Designing a minibinder for a gammaproteobacterial response regulator

The target is a response regulator with a CheY-like receiver domain and a winged-helix DNA-binding domain, from Gammaproteobacteria.

Target sequence: MQTMELKQKKVMIVDDEDFMFRLLELALSPFYQLCYAKSGVEALQLVLQQQPDLVMMDICMPGLDGLDTCRLLKNAPETGHIPILIMSGLDTPRDEMIALDAGADAFVSKPISARHIQMLVDDLLCSHMHK

Starting binder sequence: MSIEALLRELRRILERARSPDGGGPPDDYRDEAADALLNFFFQFRDSEEFREIRPPAERFLEYLRRRR

This is the structural model for those sequences.
Amino acid sequence: MQTMELKQKKVMIVDDEDFMFRLLELALSPFYQLCYAKSGVEALQLVLQQQPDLVMMDICMPGLDGLDTCRLLKNAPETGHIPILIMSGLDTPRDEMIALDAGADAFVSKPISARHIQMLVDDLLCSHMHK
Amino acid sequence: MSIEALLRELRRILERARSPDGGGPPDDYRDEAADALLNFFFQFRDSEEFREIRPPAERFLEYLRRRR
């Protein structure tokens, strides 16, 4: 056999509201293993423990927000390689520029499509495999 | 979007997902439900409307998860 290594990719969801985790679980869990962090601070700790292949992160969180969390993850040697998708419920044109400037690899805002999220996650994970 | 509008949309999605062959909901049915809830959540996440809808929405999500 030697069993092929067919490990599901792991996606970490970072959002202060666990309802968001459940929604994304509905859209993504057939194809990915999901884990959850309830804050930017928790995400910084759990990324080292959970070793996710991708982080999906809400931009607006209390305390350490998603932009600052993204900057910290991207600047740390242990985690800087992990692709980050930022999600925003604020429909402002500047949020995408600010997210990409913080180091995010992709950005999603309203209107939100589960299919579009699935495609972005696939694309980011594919790109990560080549690096 | 109001709570009543969201519930009507979710009911509509469930009714469309019925299959005459009994095969269960297709994948796009789950995506449609996720779309409706995601867009409602982003608009109303800190509102009284979200707090009112949260328990039934959680039960609906569990129902969808179990019927895969």
């Amino acid at each position: 056999m030697q069993t092929m290594e067919l490990k599901q990719k792991k996606v970490m969801i970072v959002d202060d509201e666990d309802f968001m985790f459940r929604l994304l679980e509905l859209a993504l869990s057939p194809f990915y293993q999901l884990c959850y962090a309830k804050s930017g601070v928790e995400a910084l700790q759990l990324v080292l423990q959970q070793q996710p292949d991708l982080v999906m992160m809400d931009i607006c969180m209390p305390g350490l927000d998603g932009l600052d969390t993204c900057r910290l993850l991207k600047n740390a040697p242990e985690t800087g390689h992990i692709p980050i998708l930022i999600m925003s419920g604020l429909d402002t044109p500047r949020d995408e520029m600010i997210a990409l400037d913080a180091g995010a690899d992709a950005f999603v805002s309203k209107p939100i499509s589960a299919r579009h999220i699935q495609m972005l996650v696939d694309d980011l994970l594919c790109s990560h495999m080549h690096k | 979007m109001s709570i009543e509008a969201l519930l009507r949309e979710l009911r509509r999605i469930l009714e469309r997902a019925r299959s005459p062959d009994g095969g269960g909901p297709p994948d796009d049915y789950r995506d449609e439900a996720a779309d409706a809830l995601l867009n409602f959540f982003f608009q109303f996440r800190d509102s009284e409307e979200f707090r009112e809808i949260r328990p039934p929405a959680e039960r609906f999500l569990e129902y969808l998860r179990r019927r895969r």

All structures and effects on binding here are computed estimates, not measurements.

Problem: In trial 1, do the binder substitutions D35E and R45K reduce predicted affinity relative to the starting baseline?

Solution: Yes, they reduce it. Binder R45, in a loop, forms salt bridges with target D15, D16 and D58, while D35 in helix 2 hydrogen-bonds to the backbone of target A114. The variant cannot be placed reliably. Lysine may span that acidic cluster less well than arginine's broad guanidinium group.

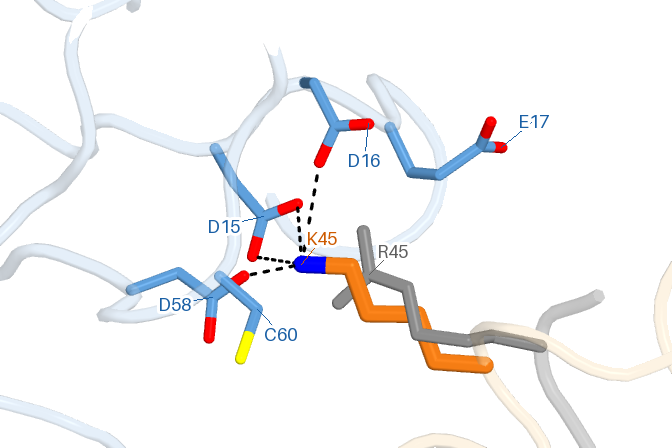
R45K is shown near target D15, D16 and D58, with the old side chain gray, the new one orange and target residues blue. Only one of the repeated predictions is pictured each time, with dashes for its possible hydrogen bonds; only those that persist from model to model count as bonds in the text.

Problem: Do R54N and E58A give better predicted affinity than the baseline has?

Solution: No, poorer affinity is predicted. Both original residues lie in helix 3 against target F19, and binder R54 also pairs with target E17 and D18. No dependable pose emerges, but the shorter, neutral replacements would presumably sacrifice both packing and charge attraction.

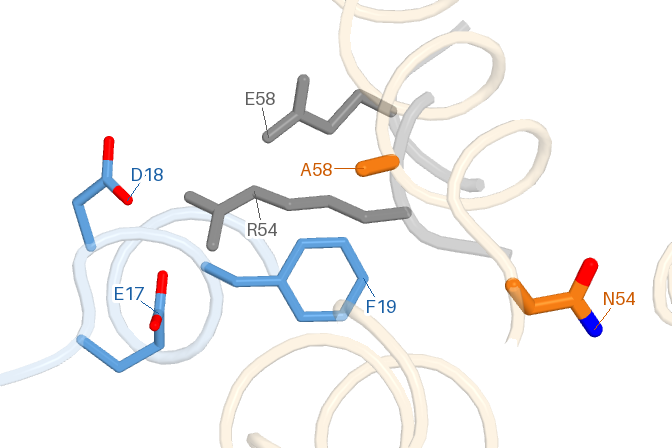
R54N and E58A are overlaid on the earlier pose beside target E17, D18 and F19.

Problem: Is the variant with L38W, F41N and Q43L a weaker or stronger partner for the target?

Solution: Weaker, the prediction suggests. In helix 2, binder L38 and F41 cover target M20 and L23, while Q43 only grazes target K110. The new arrangement is uncertain: tryptophan may be too bulky, or asparagine may leave that hydrophobic surface exposed without compensation.

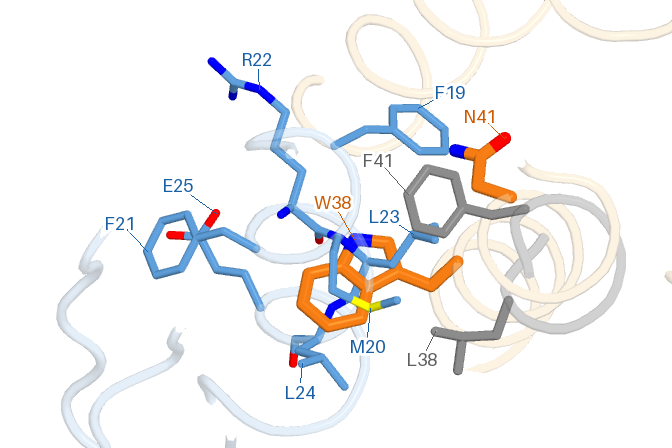
L38W and F41N are overlaid on the earlier pose near target F19, M20 and L23.

Problem: Would L38Q and F42L tighten or loosen the modelled grip on the target?

Solution: Loosen it. Binder L38 and F42 both rest on target M20 and I112, with F42 extending to the target's loop residues S88, G89 and K110. The variant finds no convincing placement. Polar glutamine probably suits this greasy patch poorly, and leucine lacks the ring's reach.

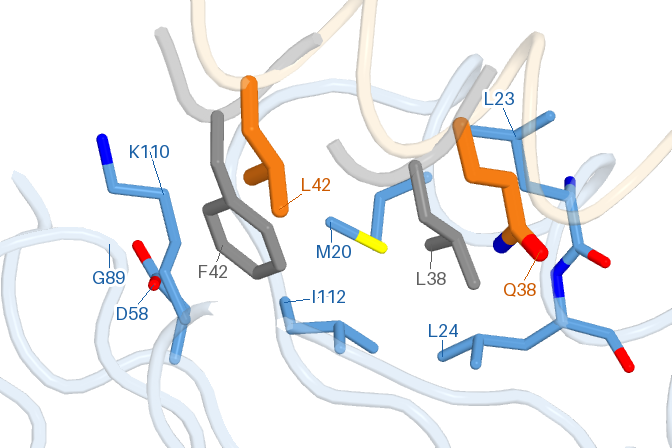
F42L and L38Q are overlaid on the earlier pose near target M20, K110 and I112.

Problem: Classify the predicted effect of D35V and N39L on binding as increased, decreased or unchanged.

Solution: Decreased. Binder D35 and N39 hydrogen-bond to the target backbone at A114 and I112, respectively. Hydrocarbon side chains cannot make such bonds, a plausible explanation, although the variant's own contacts are unresolved.

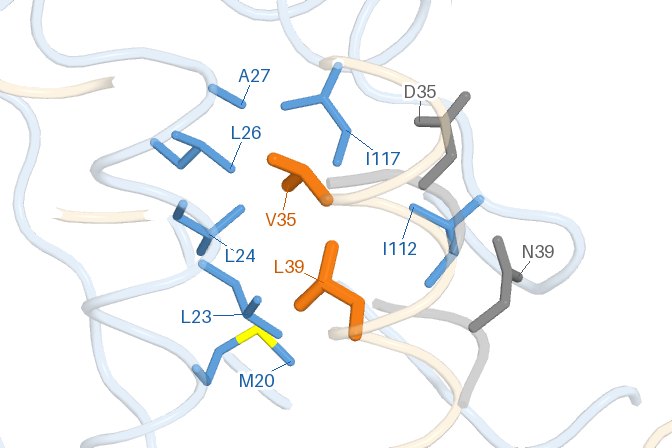
N39L and D35V are overlaid on the earlier pose near target L23, I112 and I117.

Problem: Is predicted binding enhanced by A34I and L38F?

Solution: Yes, enhanced, and this variant becomes the baseline. Where alanine meets only target L26, binder I34 also reaches A27 and A114. Binder F38 keeps leucine's contacts and adds target L24 and I117. Together, the larger side chains seem to fill the hydrophobic space between the target's helices more completely.

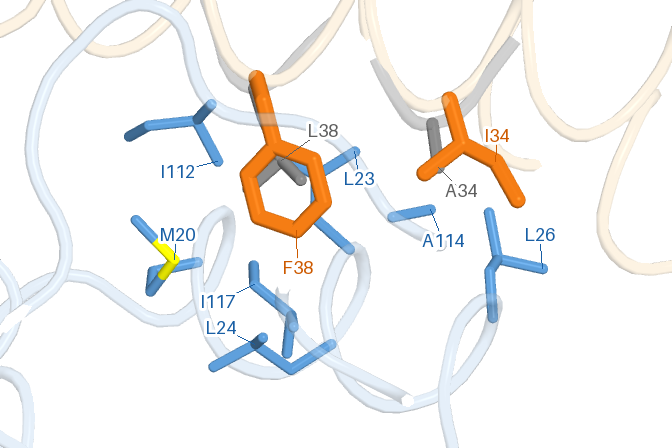
L38F and A34I are shown with target L24, L26, A114 and I117.

Problem: Do L37K, E58Y and R65K reduce the binder's predicted affinity?

Solution: Yes, sharply. In the baseline, binder L37 touches target L23, E58 forms a salt bridge with target R22, and R65 leans on target L26. The variant has no trustworthy pose. Forcing lysine's charge against target L23 is a likely cost, as is losing the salt bridge.

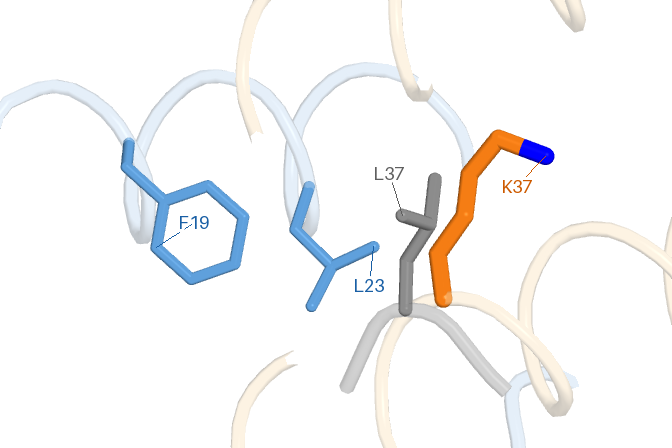
L37K is shown with target F19 and L23.

Problem: Do F42V and L61A give better predicted affinity than the baseline has?

Solution: No, poorer affinity is expected. Binder V42 retains target G89 and I112 but loses M20 and S88. In helix 3, binder L61 covers target F19, R22, L23 and L26, whereas alanine merely brushes L26. Either loss of packing could contribute.

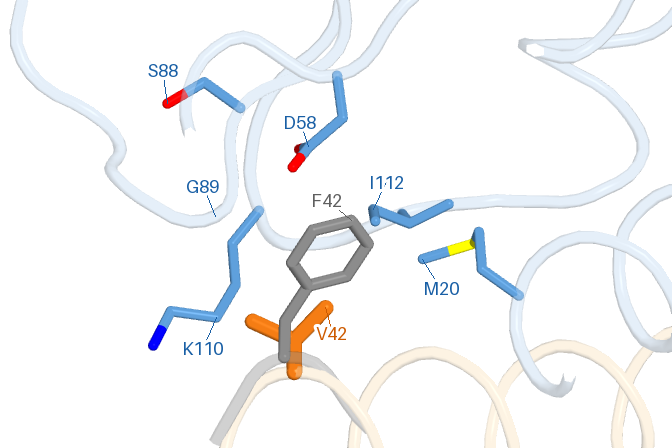
F42V is shown with target M20, S88, G89 and I112.

Problem: Is the variant with D31Y and N39Q a weaker or stronger partner?

Solution: Apparently neither, as modelled, so the baseline stays. Binder position 31 trades a salt bridge with target R115 for packing against A114 and R115 and a hydrogen bond to Q118. Binder position 39 loses its bond to the backbone of target I112. Gains and losses may cancel.

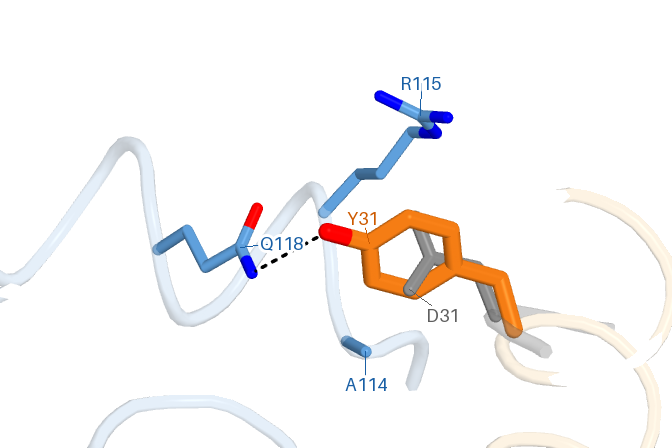
D31Y is shown with target A114, R115 and Q118.

Problem: Would R54K and L61A tighten or loosen the modelled grip?

Solution: Tighten it, and both substitutions enter the baseline. Binder K54 preserves the salt bridges with target E17 and D18, settles against E17, and avoids arginine's close approach to the positive target R22. Binder A61 touches only target F19. Reduced repulsion may outweigh the lost packing, though neither substitution is tested alone.

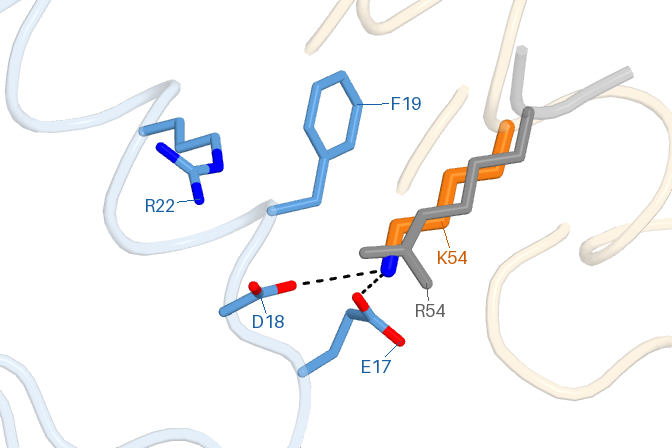
R54K is shown with target E17, D18 and R22.

Problem: Classify the predicted effect of F40N and F41W on binding as increased, decreased or unchanged.

Solution: Greatly decreased. Both binder phenylalanines contact target F19, and F41 also meets target E17, M20 and L23. With no reliable pose to inspect, one can only infer that asparagine removes useful packing or that tryptophan crowds the site.

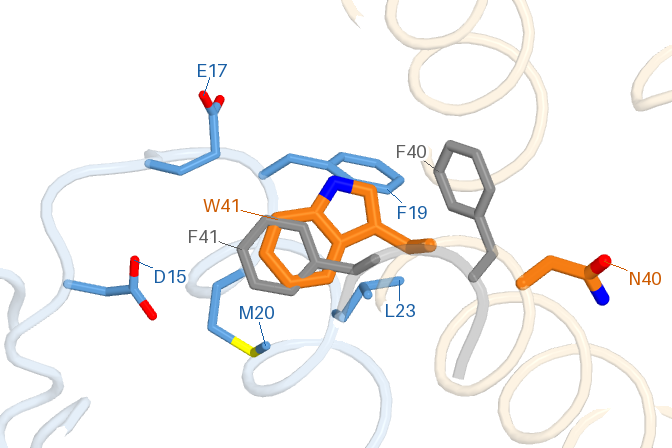
F41W and F40N are shown with target F19, M20 and L23.

Problem: Is predicted binding enhanced by D35E, F41Y and K54R?

Solution: No, diminished. Binder E35 adds a hydrogen bond to the backbone of target R115, and Y41 keeps phenylalanine's neighbours. However, binder position 54 loses its salt bridge with target D18, and binder D31 loses its own with target R115. These charge pairs may matter more than the added bond.

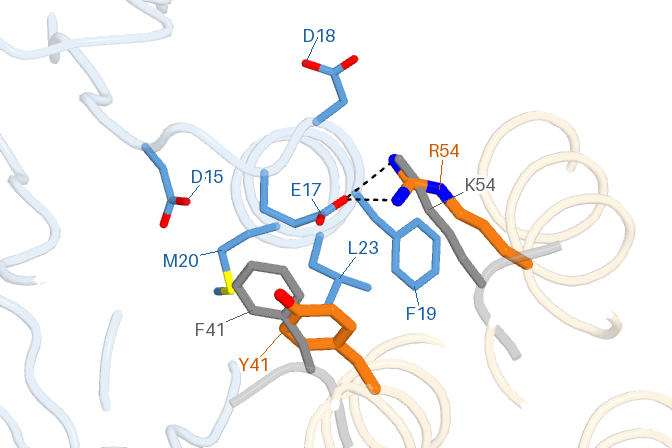
F41Y and K54R are shown with target E17, D18, F19 and M20.

Problem: Do F42I, Q43L and F50L reduce the binder's predicted affinity?

Solution: Yes, they reduce it. Binder I42 falls short of target S88, and L50 in helix 3 loses phenylalanine's contact with target E17. Binder position 43 still only skims target K110. The smaller aliphatic side chains probably cover less surface than the rings they replace.

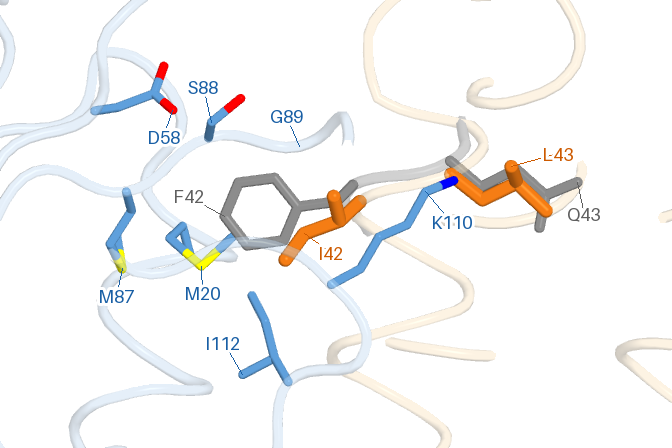
F42I and Q43L are shown with target M20, S88, G89 and K110.

Problem: Do F41E and F50Y give better predicted affinity than the baseline has?

Solution: No, about equal affinity is predicted, and neither is kept. Binder E41 still touches target F19 and M20 but gives up E17 and L23. Binder Y50 adds a hydrogen bond to target E17, perhaps offsetting that loss.

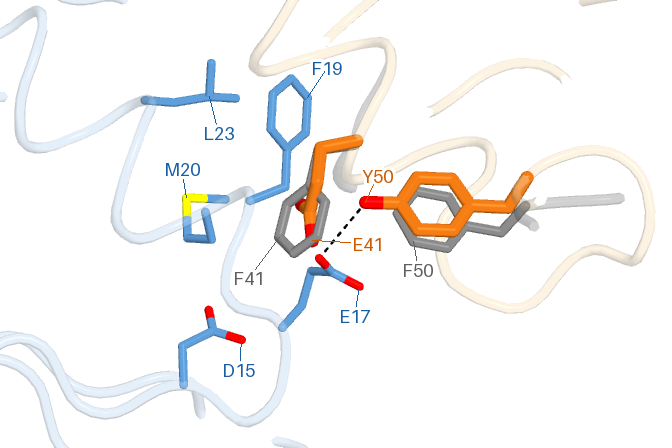
F41E and F50Y are shown with target E17, F19 and M20.

Problem: Is the variant with D31N, N39Q and F41E a weaker or stronger partner?

Solution: Stronger, by prediction, and it becomes the baseline. This time binder E41 forms a salt bridge with target K110 while staying against F19 and M20. Binder N31 exchanges the charge pair with target R115 for contact with A114, and binder Q39 shifts from target I112 to P111. The new salt bridge plausibly helps, but the gain belongs to the combination.

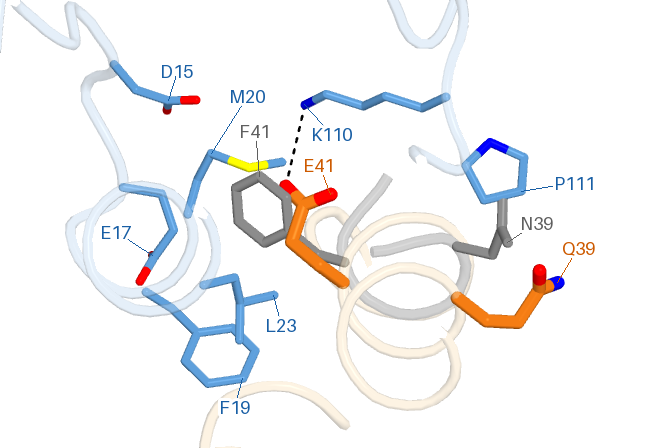
F41E and N39Q are shown with target F19, M20, K110 and P111.

Problem: Would Q43A and E52D tighten or loosen the modelled grip?

Solution: Loosen it. Neither binder position, 43 in helix 2 or 52 in helix 3, consistently touches the target before or after, so the contacts do not explain this result.

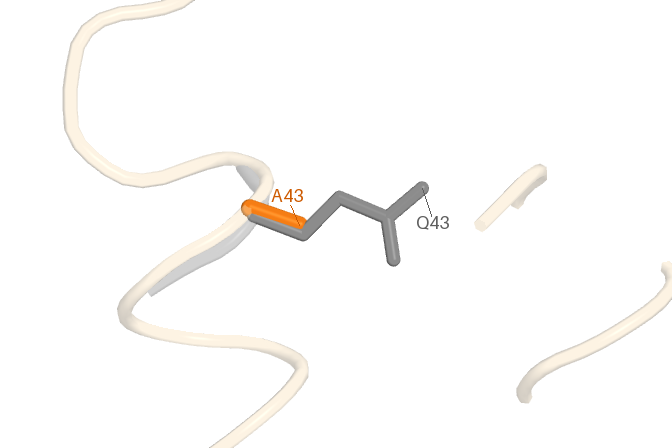
Q43A is shown, with no target residue near enough to draw.

Problem: Classify the predicted effect of P20S and I53E on binding as increased, decreased or unchanged.

Solution: Decreased, by a wide margin. Binder position 20, in a loop, and position 53, in helix 3, make no lasting target contact in either version, although binder D35 loses its packing with target S113. Replacing a rigid proline and a hydrophobic isoleucine might unsettle the binder's own fold.

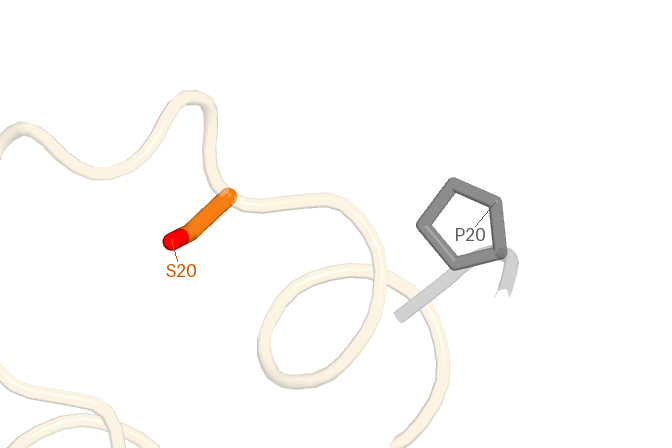
P20S is shown with the old binder overlaid on the new pose and no target residue nearby.

Problem: Is predicted binding enhanced by F42V and F50Y?

Solution: No, greatly diminished. Binder V42 keeps target K110 and P111 but loses G89, while binder Y50 keeps target E17 but loses F19. Every variant with a smaller residue at binder position 42 fares worse, which suggests that the ring matters, though other substitutions always accompany its removal.

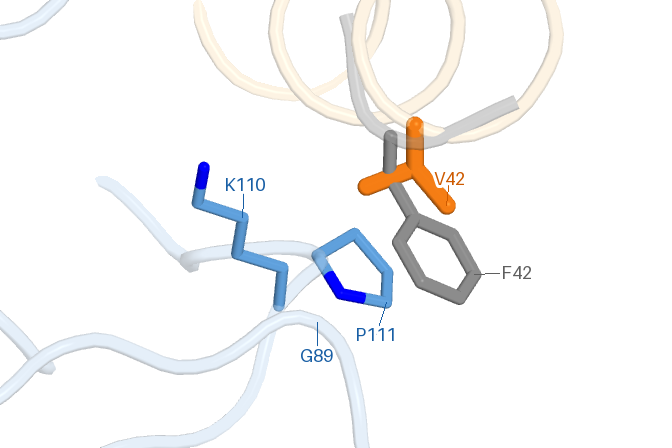
F42V is shown with target G89, K110 and P111.

Problem: Do I34L and F38L reduce the binder's predicted affinity?

Solution: Yes, severely. Binder L34 keeps isoleucine's partners and adds target L23. Binder F38 spans target M20, L23, L24, A27, I112 and A114, whereas leucine reaches only L23. Emptying this hydrophobic site seems the likelier cause.

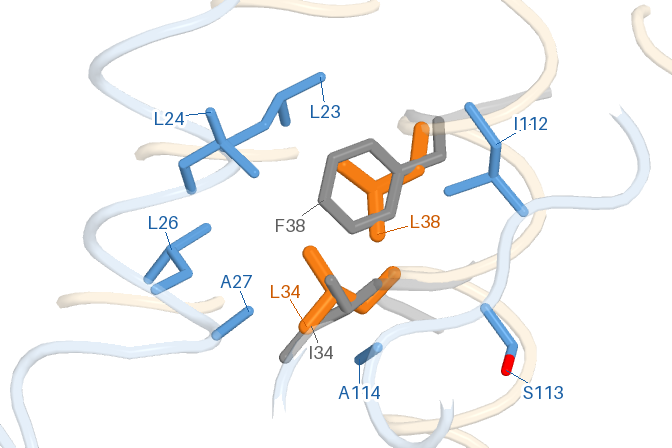
F38L and I34L are shown with target L23, L24, A27, I112 and A114.

The best design overall carries D31N, A34I, L38F, N39Q, F41E, R54K and L61A. It has a confidently modelled interface and is predicted to bind far better than the starting design.

Final binder sequence: MSIEALLRELRRILERARSPDGGGPPDDYRNEAIDALFQFEFQFRDSEEFREIKPPAERFAEYLRRRR

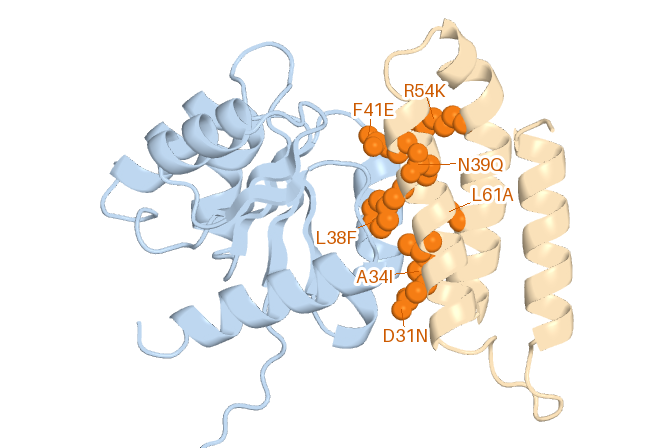
The final complex shows the target in pale blue and the binder in pale orange, with side chains that differ from the start as orange spheres.

Against this target, the predictions favor a hydrophobic face on binder helix 2. I34, L37 and F38 cover the target surface running from F19 to A27 and across to I112 and A114, while binder F42 lays its ring against the target loops at G89, K110 and P111. From helix 3, binder F50 and A57 rest on target F19, and L64 on target L26. A small alanine is acceptable at binder position 61 alongside K54.

Around that core, the predictions favor complementary polar groups: binder R45 at target D15, D16 and D58, binder K54 at target E17 and D18, and binder D35 at the backbone of target A114. Glutamate suits binder position 41 when it pairs with target K110, as it does alongside binder N31 and Q39.

Because substitutions come in groups, the warnings are inferences. The predictions disfavor charge at binder position 37, smaller, polar or oversized residues at 38, larger rings at 41, aliphatic residues at 42, and hydrocarbons at 35 and 39. They also favor preserving binder P20 and I53, since changes away from the interface can be costly too.